The target is a bacterial solute-binding protein family 5 domain-containing protein.

Target sequence: MINSHFQAVEKTINDDPLVITFDLERIYTSQIRAYIKGKINFADGTSLALFQHVQIAENGLDITDYRYHYMNADGQMIFRYDNAPHHREIETFPHHKHLQTGLQCAIMPTVKDILREIDLIIMEALI

Starting minibinder: DRVAALEDLLRPLRSPESALKAAERFKDFLAEQAEERERRRRRGEPPPSSLSDEEFEELAELAERVFREVEAELRRRQ

Computed backbone of the complex, before any changes:
């Protein structure tokens, strides 16, 4: 269950045509808990730092913690999605999105959602 | 400038198959942008980007040409 989930994450990344390289590491902390982390590099020089922790639960696999940090070639944040419990005032707590302009409400994205958003940012810069 | 930017984006791609997917994705994106440009024109609103109609058409033609060239290359390898 955990292995097939991480295989799907890696396949989603590998299938994105604007990804030029990626380096991901799987860490199993117990028989029921693991995380995947690493960096994905895109054709325009931007990159995504990805972290996702999962746990086997009664009804399947839970994503308990995540951090998707997208940045330009200079390392400046373009956006970040995470669920760290530091912003109790927002309606989507603990899920939120950071922009240069500040904090936003956001539901938990999939890895595919993140890659689609990045693809649009890259393409919008061309027009 | 934008022609050069598209060429620079496509240069590091991992394979002709990736280039085809990227070109197709970009064509679809430009089709959506063309629809939005037309909707805004009908409403008397400014276009969604700073591109002139001529610049937009040139970019759309380039994207179509790139798609056809990569597609033809892949067909030859089949």
């Amino acid at each position: 269950m955990i292995n097939s989930h991480f295989q799907a994450v890696e396949k989603t990344i590998n299938d994105d045509p604007l990804v030029i390289t990626f380096d991901l590491e799987r860490i199993y902390t117990s028989q029921i808990r693991a995380y995947i982390k690493g960096k994905i590099n895109f054709a325009d020089g931007t990159s995504l730092a990805l972290f996702q922790h999962v746990q086997i639960a009664e009804n399947g696999l839970d994503i308990t913690d995540y951090r998707y940090h997208y940045m330009n070639a200079d390392g400046q944040m373009i956006f970040r999605y995470d669920n760290a419990p530091h912003h109790r005032e927002i309606e989507t707590f603990p899920h939120h999105k950071h922009l240069q302009t500040g904090l936003q409400c956001a539901i938990m994205p999939t890895v595919k959602d993140i890659l689609r958003e990045i693809d649009l940012i890259i393409m919008e810069a061309l027009i | 400038d934008r022609v050069a930017a598209l060429e620079d984006l496509l240069r590091p791609l991992r394979s002709p198959e990736s280039a085809l997917k990227a070109a197709e994705r970009f064509k679809d994106f430009l089709a959506e942008q063309a629809e939005e440009r037309e909707r805004r024109r009908r409403r008397g609103e400014p276009p969604p980007s700073s591109l002139s109609d001529e610049e937009f058409e040139e970019l759309a033609e380039l994207a179509e040409r790139v798609f056809r060239e990569v597609e033809a290359e892949l067909r030859r390898r089949q």

All structures here were computed, and every binding outcome was judged from those predicted interfaces rather than measured.

## Trial 1: L51R

Swapping in L51R made the binder a weaker one in the prediction. The binder's loop residue Leu51 had rested against target Ile127, which arginine hardly reached, and binder Leu13, Ser18 and Ser49 also lost contacts. A charged side chain was probably a poor partner for isoleucine. The starting design remained the template, the best design so far.

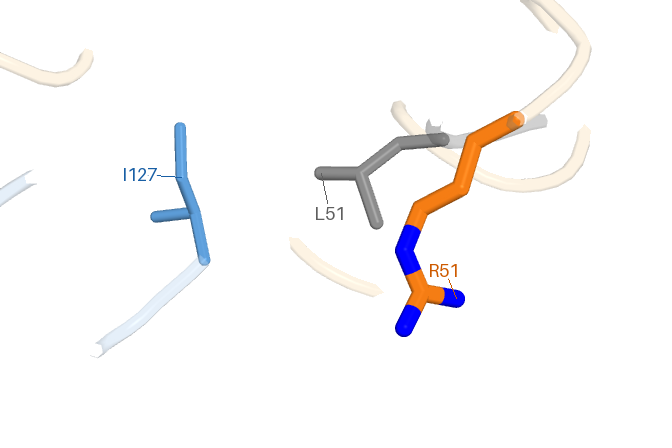
L51R near target Ile127, with the old binder laid onto the new pose (old side chain gray, new one orange, target residues blue). Only one of the repeated predictions is pictured each time, with dashes for its possible hydrogen bonds; the text follows the consensus of the predictions, so the two can differ.

## Trial 2: R2A and F29V

In silico, R2A with F29V lowered affinity. In the binder's first helix, alanine gave up Arg2's hydrogen bond to the target's Leu126 backbone. In its second, Phe29 had covered target Leu120, Met123, Glu124 and Ile127; the smaller valine lost the last two and picked up Asp119. Binder Arg14 also lost its bonds to target Asn14. Neither mutation was isolated, and both were dropped.

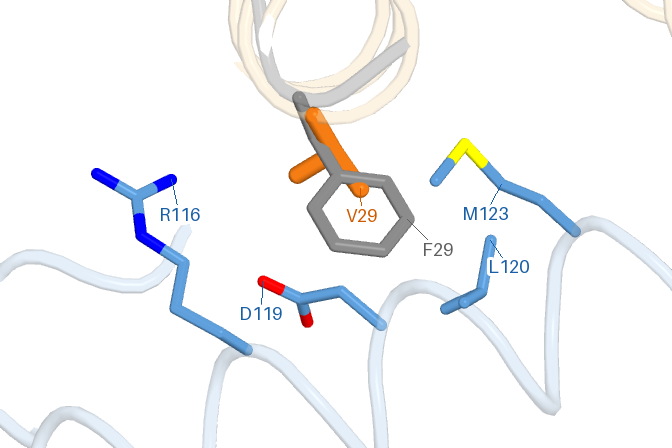
F29V near target Asp119, Leu120 and Met123, with the old binder laid onto the new pose.

## Trial 3: P12R

With P12R, predicted binding went up. Pro12, at the end of the binder's first helix, had touched target Ile20 and Ala43. Arginine left Ile20 but added a hydrogen bond to the Ala43 backbone. That bond, or relief from proline's rigid ring, may have outweighed contacts lost at binder Arg2 and Leu9. P12R entered the template.

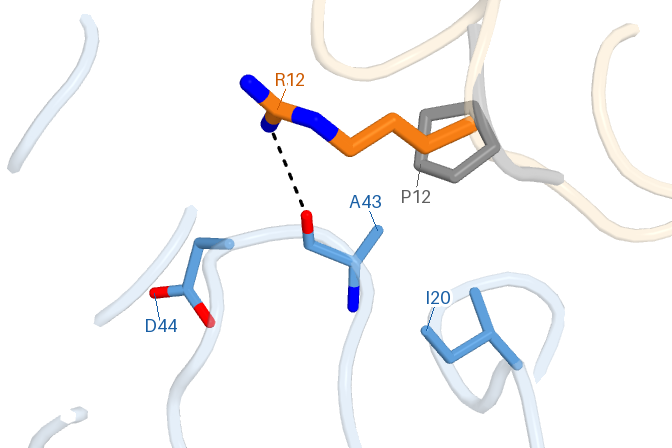
P12R beside target Ile20, Ala43 and Asp44.

## Trial 4: S18A and K21L

When the binder acquired S18A and K21L, the modelled complex was about as stable as before. Both second-helix positions still touched target Pro17. Leucine could not make the hydrogen bond that Lys21 had formed with the target's Asp15 backbone, so that bond appeared dispensable. The template stood.

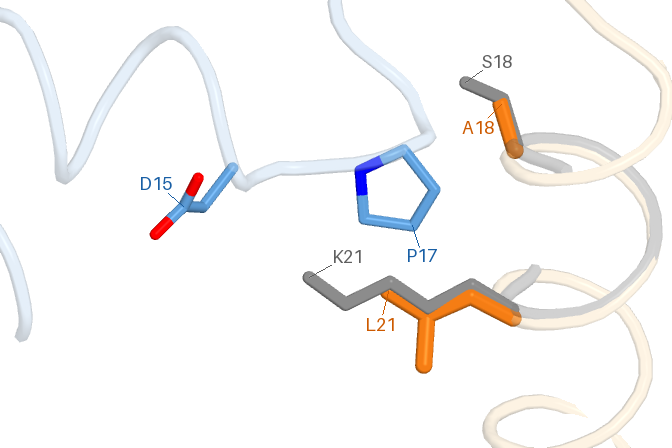
S18A and K21L near target Asp15 and Pro17.

## Trial 5: R12K and L13I

Swapping in R12K and L13I gave a weaker predicted binder. Lysine lost the hydrogen bond to target Ala43. In the adjoining binder loop, Leu13 had lain against target Leu18, which isoleucine only grazed, perhaps because it branches closer to the backbone. Either change could have been responsible, and neither was kept.

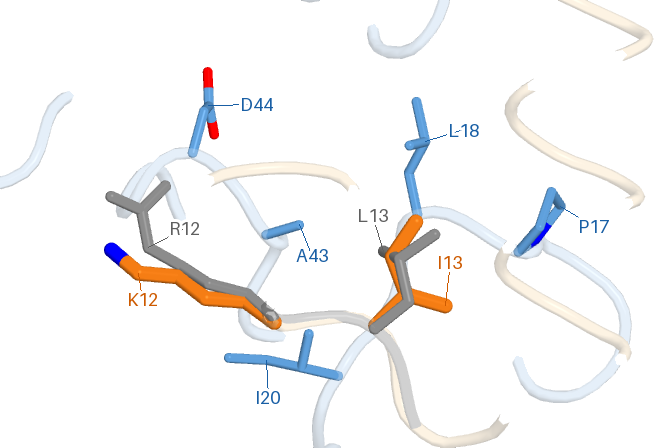
R12K and L13I near target Leu18, Ile20 and Ala43.

## Trial 6: R2P and S18D

In silico, R2P with S18D raised affinity. Proline gave up Arg2's hold on target Leu126 and Ile127, while aspartate touched target Pro17 as serine had. The contacts did not explain the gain. Both residues often suit the start of a helix, so they may have steadied the binder itself. The pair joined the template.

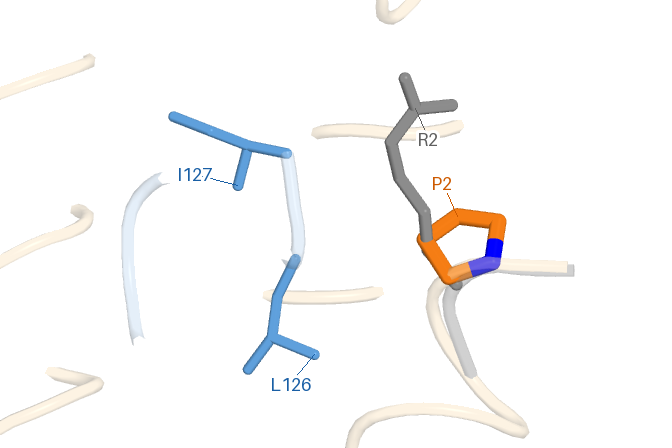
R2P near target Leu126 and Ile127.

## Trial 7: R14V and R25H

Under R14V and R25H, computed binding fell sharply. The binder's loop residue Arg14 had hydrogen-bonded to the backbones of target Asn14, Asp16 and Val19 and lain against Ile20. Valine, short and nonpolar, held no lasting contact. In the second helix, histidine traded Arg25's salt bridge to target Asp119 and contact with Pro17 for contact with Met123. Binder Leu9, Arg12 and Leu13 lost contacts too. Both mutations were discarded.

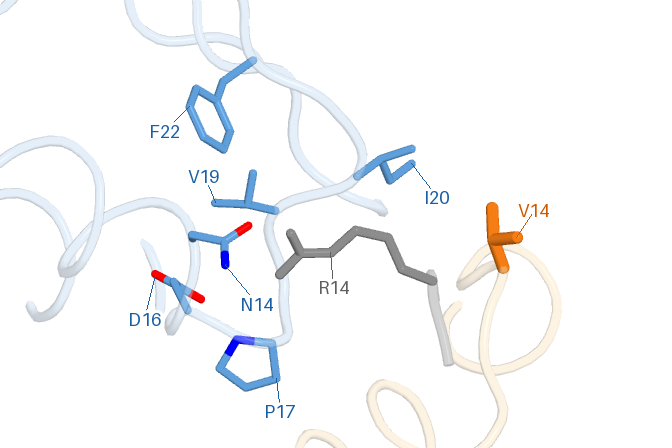
R14V facing target Asn14, Asp16, Val19 and Ile20.

## Trial 8: S49Q

Once the binder carried S49Q, the complex was predicted to be about as stable as before. Glutamine touched target Ile127 from the binder's loop just as serine had, so a longer neutral side chain seemed to add nothing. The template kept Ser49.

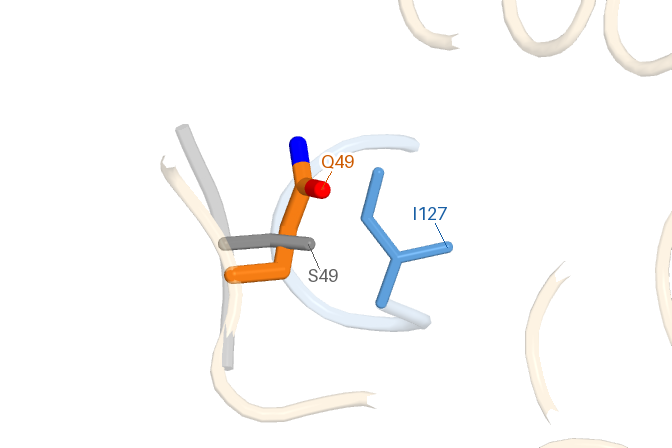
S49Q beside target Ile127.

## Trial 9: L13I and L51F

Putting in L13I and L51F left the binder weaker in the model. Phenylalanine preserved the contact with target Ile127, but isoleucine again fell short of target Leu18, and binder Lys21 and Ser49 lost contacts. L13I had now appeared in two weaker designs, which cast suspicion on it without isolating it. Neither mutation was retained.

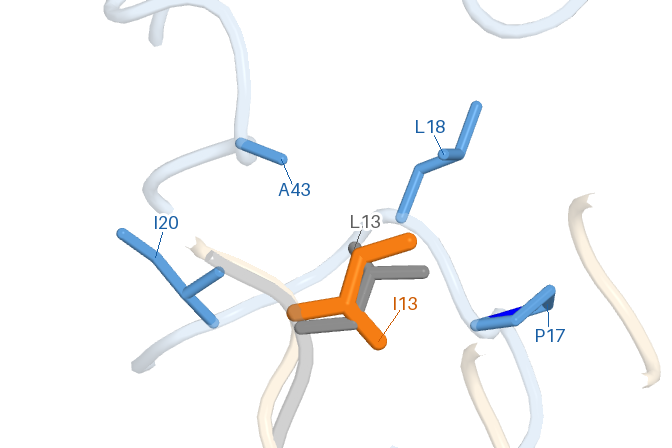
L13I near target Pro17, Leu18, Ile20 and Ala43.

## Trial 10: R12M

In silico, R12M left affinity essentially unaltered. Methionine still lay against target Ala43 but lacked arginine's hydrogen bond to it. That bond was therefore unlikely to be the whole reason for the gain in trial 3. Arg12 stayed in the template.

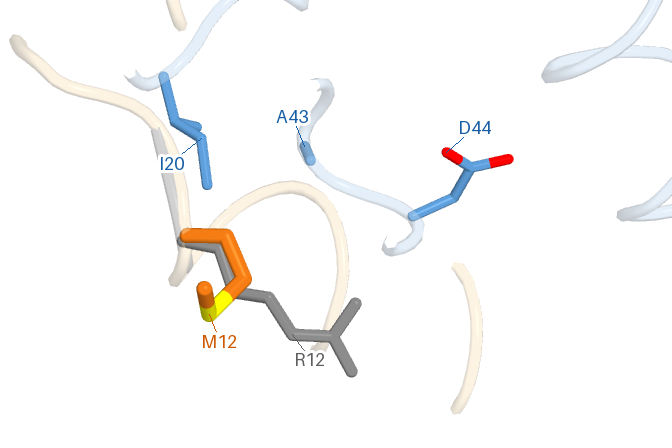
R12M beside target Ile20, Ala43 and Asp44.

## Trial 11: R25G

With R25G, predicted binding stayed put. Having no side chain, glycine lost both the salt bridge to target Asp119 and the contact with Pro17. Neither seemed necessary, which pointed to binder Arg14 as the likelier source of the drop in trial 7. The template was unchanged.

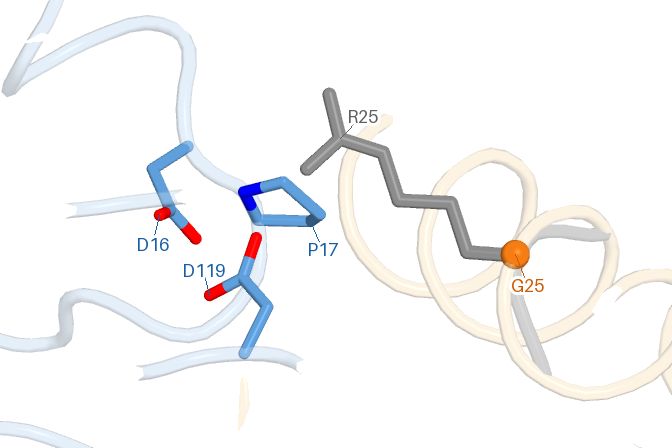
R25G near target Asp16, Pro17 and Asp119.

## Trial 12: R12F

When the binder took on R12F, the computed stability of the complex held about level. Phenylalanine lost target Ala43 and only brushed Ile20, while binder Leu9 slipped off target Ile122. The ring apparently found no pocket to fill, and it was not adopted.

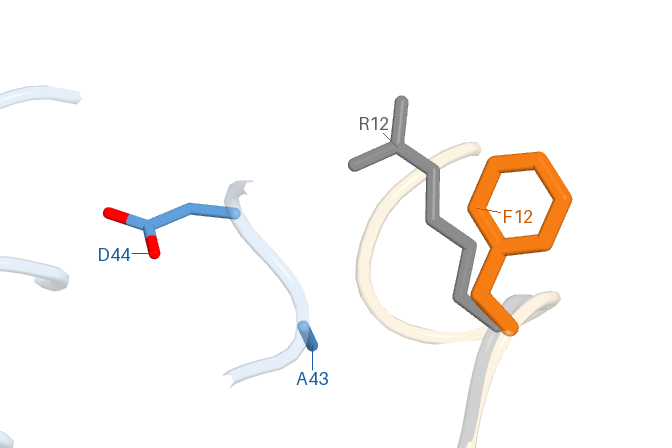
R12F near target Ala43 and Asp44.

## Trial 13: P2A and R12N

Swapping in P2A and R12N gave predicted binding much like the template's. Alanine, like proline, scarcely reached target Leu126. Asparagine lost the bond to target Ala43, and binder Leu9 again left target Ile122. Neither proline at 2 nor arginine at 12 seemed essential, though the template kept both.

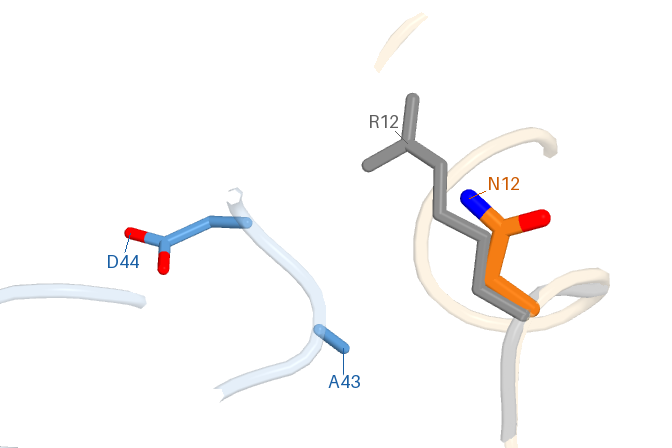
R12N near target Ala43 and Asp44.

## Trial 14: R12Q

In silico, R12Q made no real difference to affinity. Glutamine merely skimmed target Ile20 and Ala43, and binder Leu9 lost target Ile122. With such varied side chains tolerated at 12, the earlier gain plausibly came from removing proline. This tolerance also made L13I the likelier cause in trial 5. The template stood.

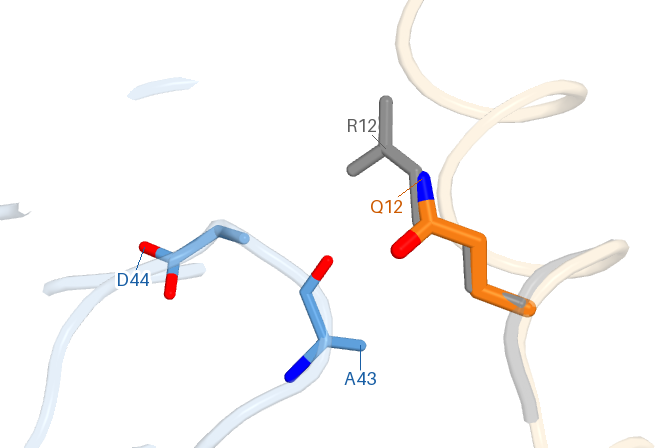
R12Q near target Ala43 and Asp44.

## Trial 15: R14A and D18E

After R14A and D18E, modelled binding dropped steeply. Alanine lost all of Arg14's hydrogen bonds to target Asn14, Asp16 and Val19. Glutamate largely left target Pro17, and binder Leu13 came away from target Leu18. Although never mutated alone, Arg14 was missing from both designs with large losses, suggesting that it anchored the interface. Both mutations were rejected.

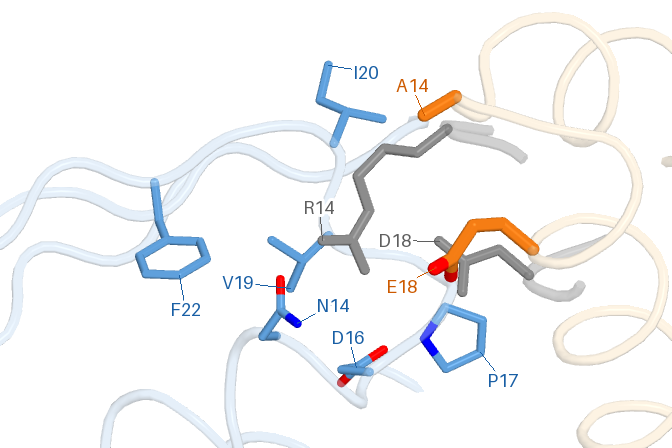
R14A and D18E near target Asn14, Asp16, Pro17 and Val19.

## Trial 16: S49D

Once the binder acquired S49D, the complex was predicted to be more stable. Aspartate kept serine's contact with target Ile127, and neighboring binder Ser50 gained hydrogen bonds to the Ile127 backbone. Since glutamine had brought no such benefit, the short acidic side chain may have shaped the loop to position Ser50. S49D was carried forward.

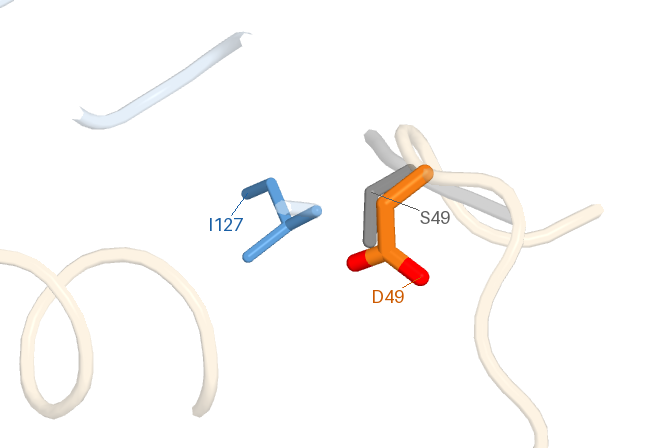
S49D beside target Ile127.

## The resulting design

The best design combined R2P, P12R, S18D and S49D. Its predicted binding was far better than the starting design's, and its interface was modelled with confidence.

Final sequence: DPVAALEDLLRRLRSPEDALKAAERFKDFLAEQAEERERRRRRGEPPPDSLSDEEFEELAELAERVFREVEAELRRRQ

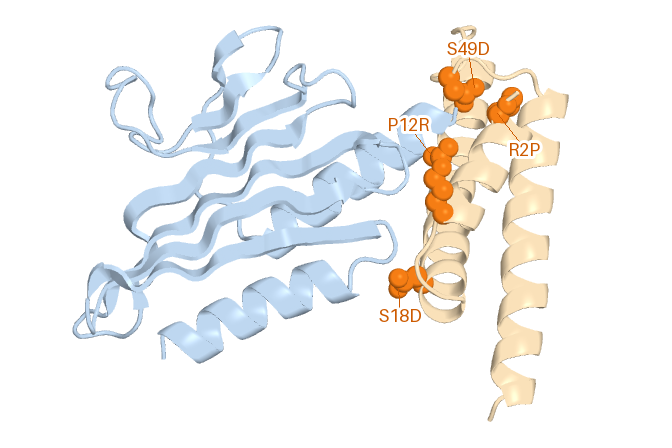
The final complex, with the target pale blue, the binder pale orange and side chains that differ from the start as orange spheres.

## What the target wanted

Above all, the predictions favored arginine at binder position 14, whose long side chain could donate hydrogen bonds to the backbone of target Asn14, Asp16 and Val19. Beside it, they favored Leu13 against target Leu18.

Around the target's last helix and Ile127, the favored designs kept hydrophobic side chains: binder Leu9 on Ile122, Phe26 on Met123 and Leu126, Phe29 across Leu120 to Ile127, and Leu51 on Ile127. Of these, Leu9 and Phe26 were never varied. Aspartate was preferred at binder position 49, with Ser50 bonding to the target's Ile127 backbone. Pro2 and Asp18 helped as a pair, while position 12 accepted varied side chains, and the polar contacts of Lys21 and Arg25 appeared optional.

The predictions argued against proline at binder position 12 and arginine at 51. On the evidence of paired mutations only, they also disfavored isoleucine at 13, valine at 29 and, most strongly, a small nonpolar residue at 14.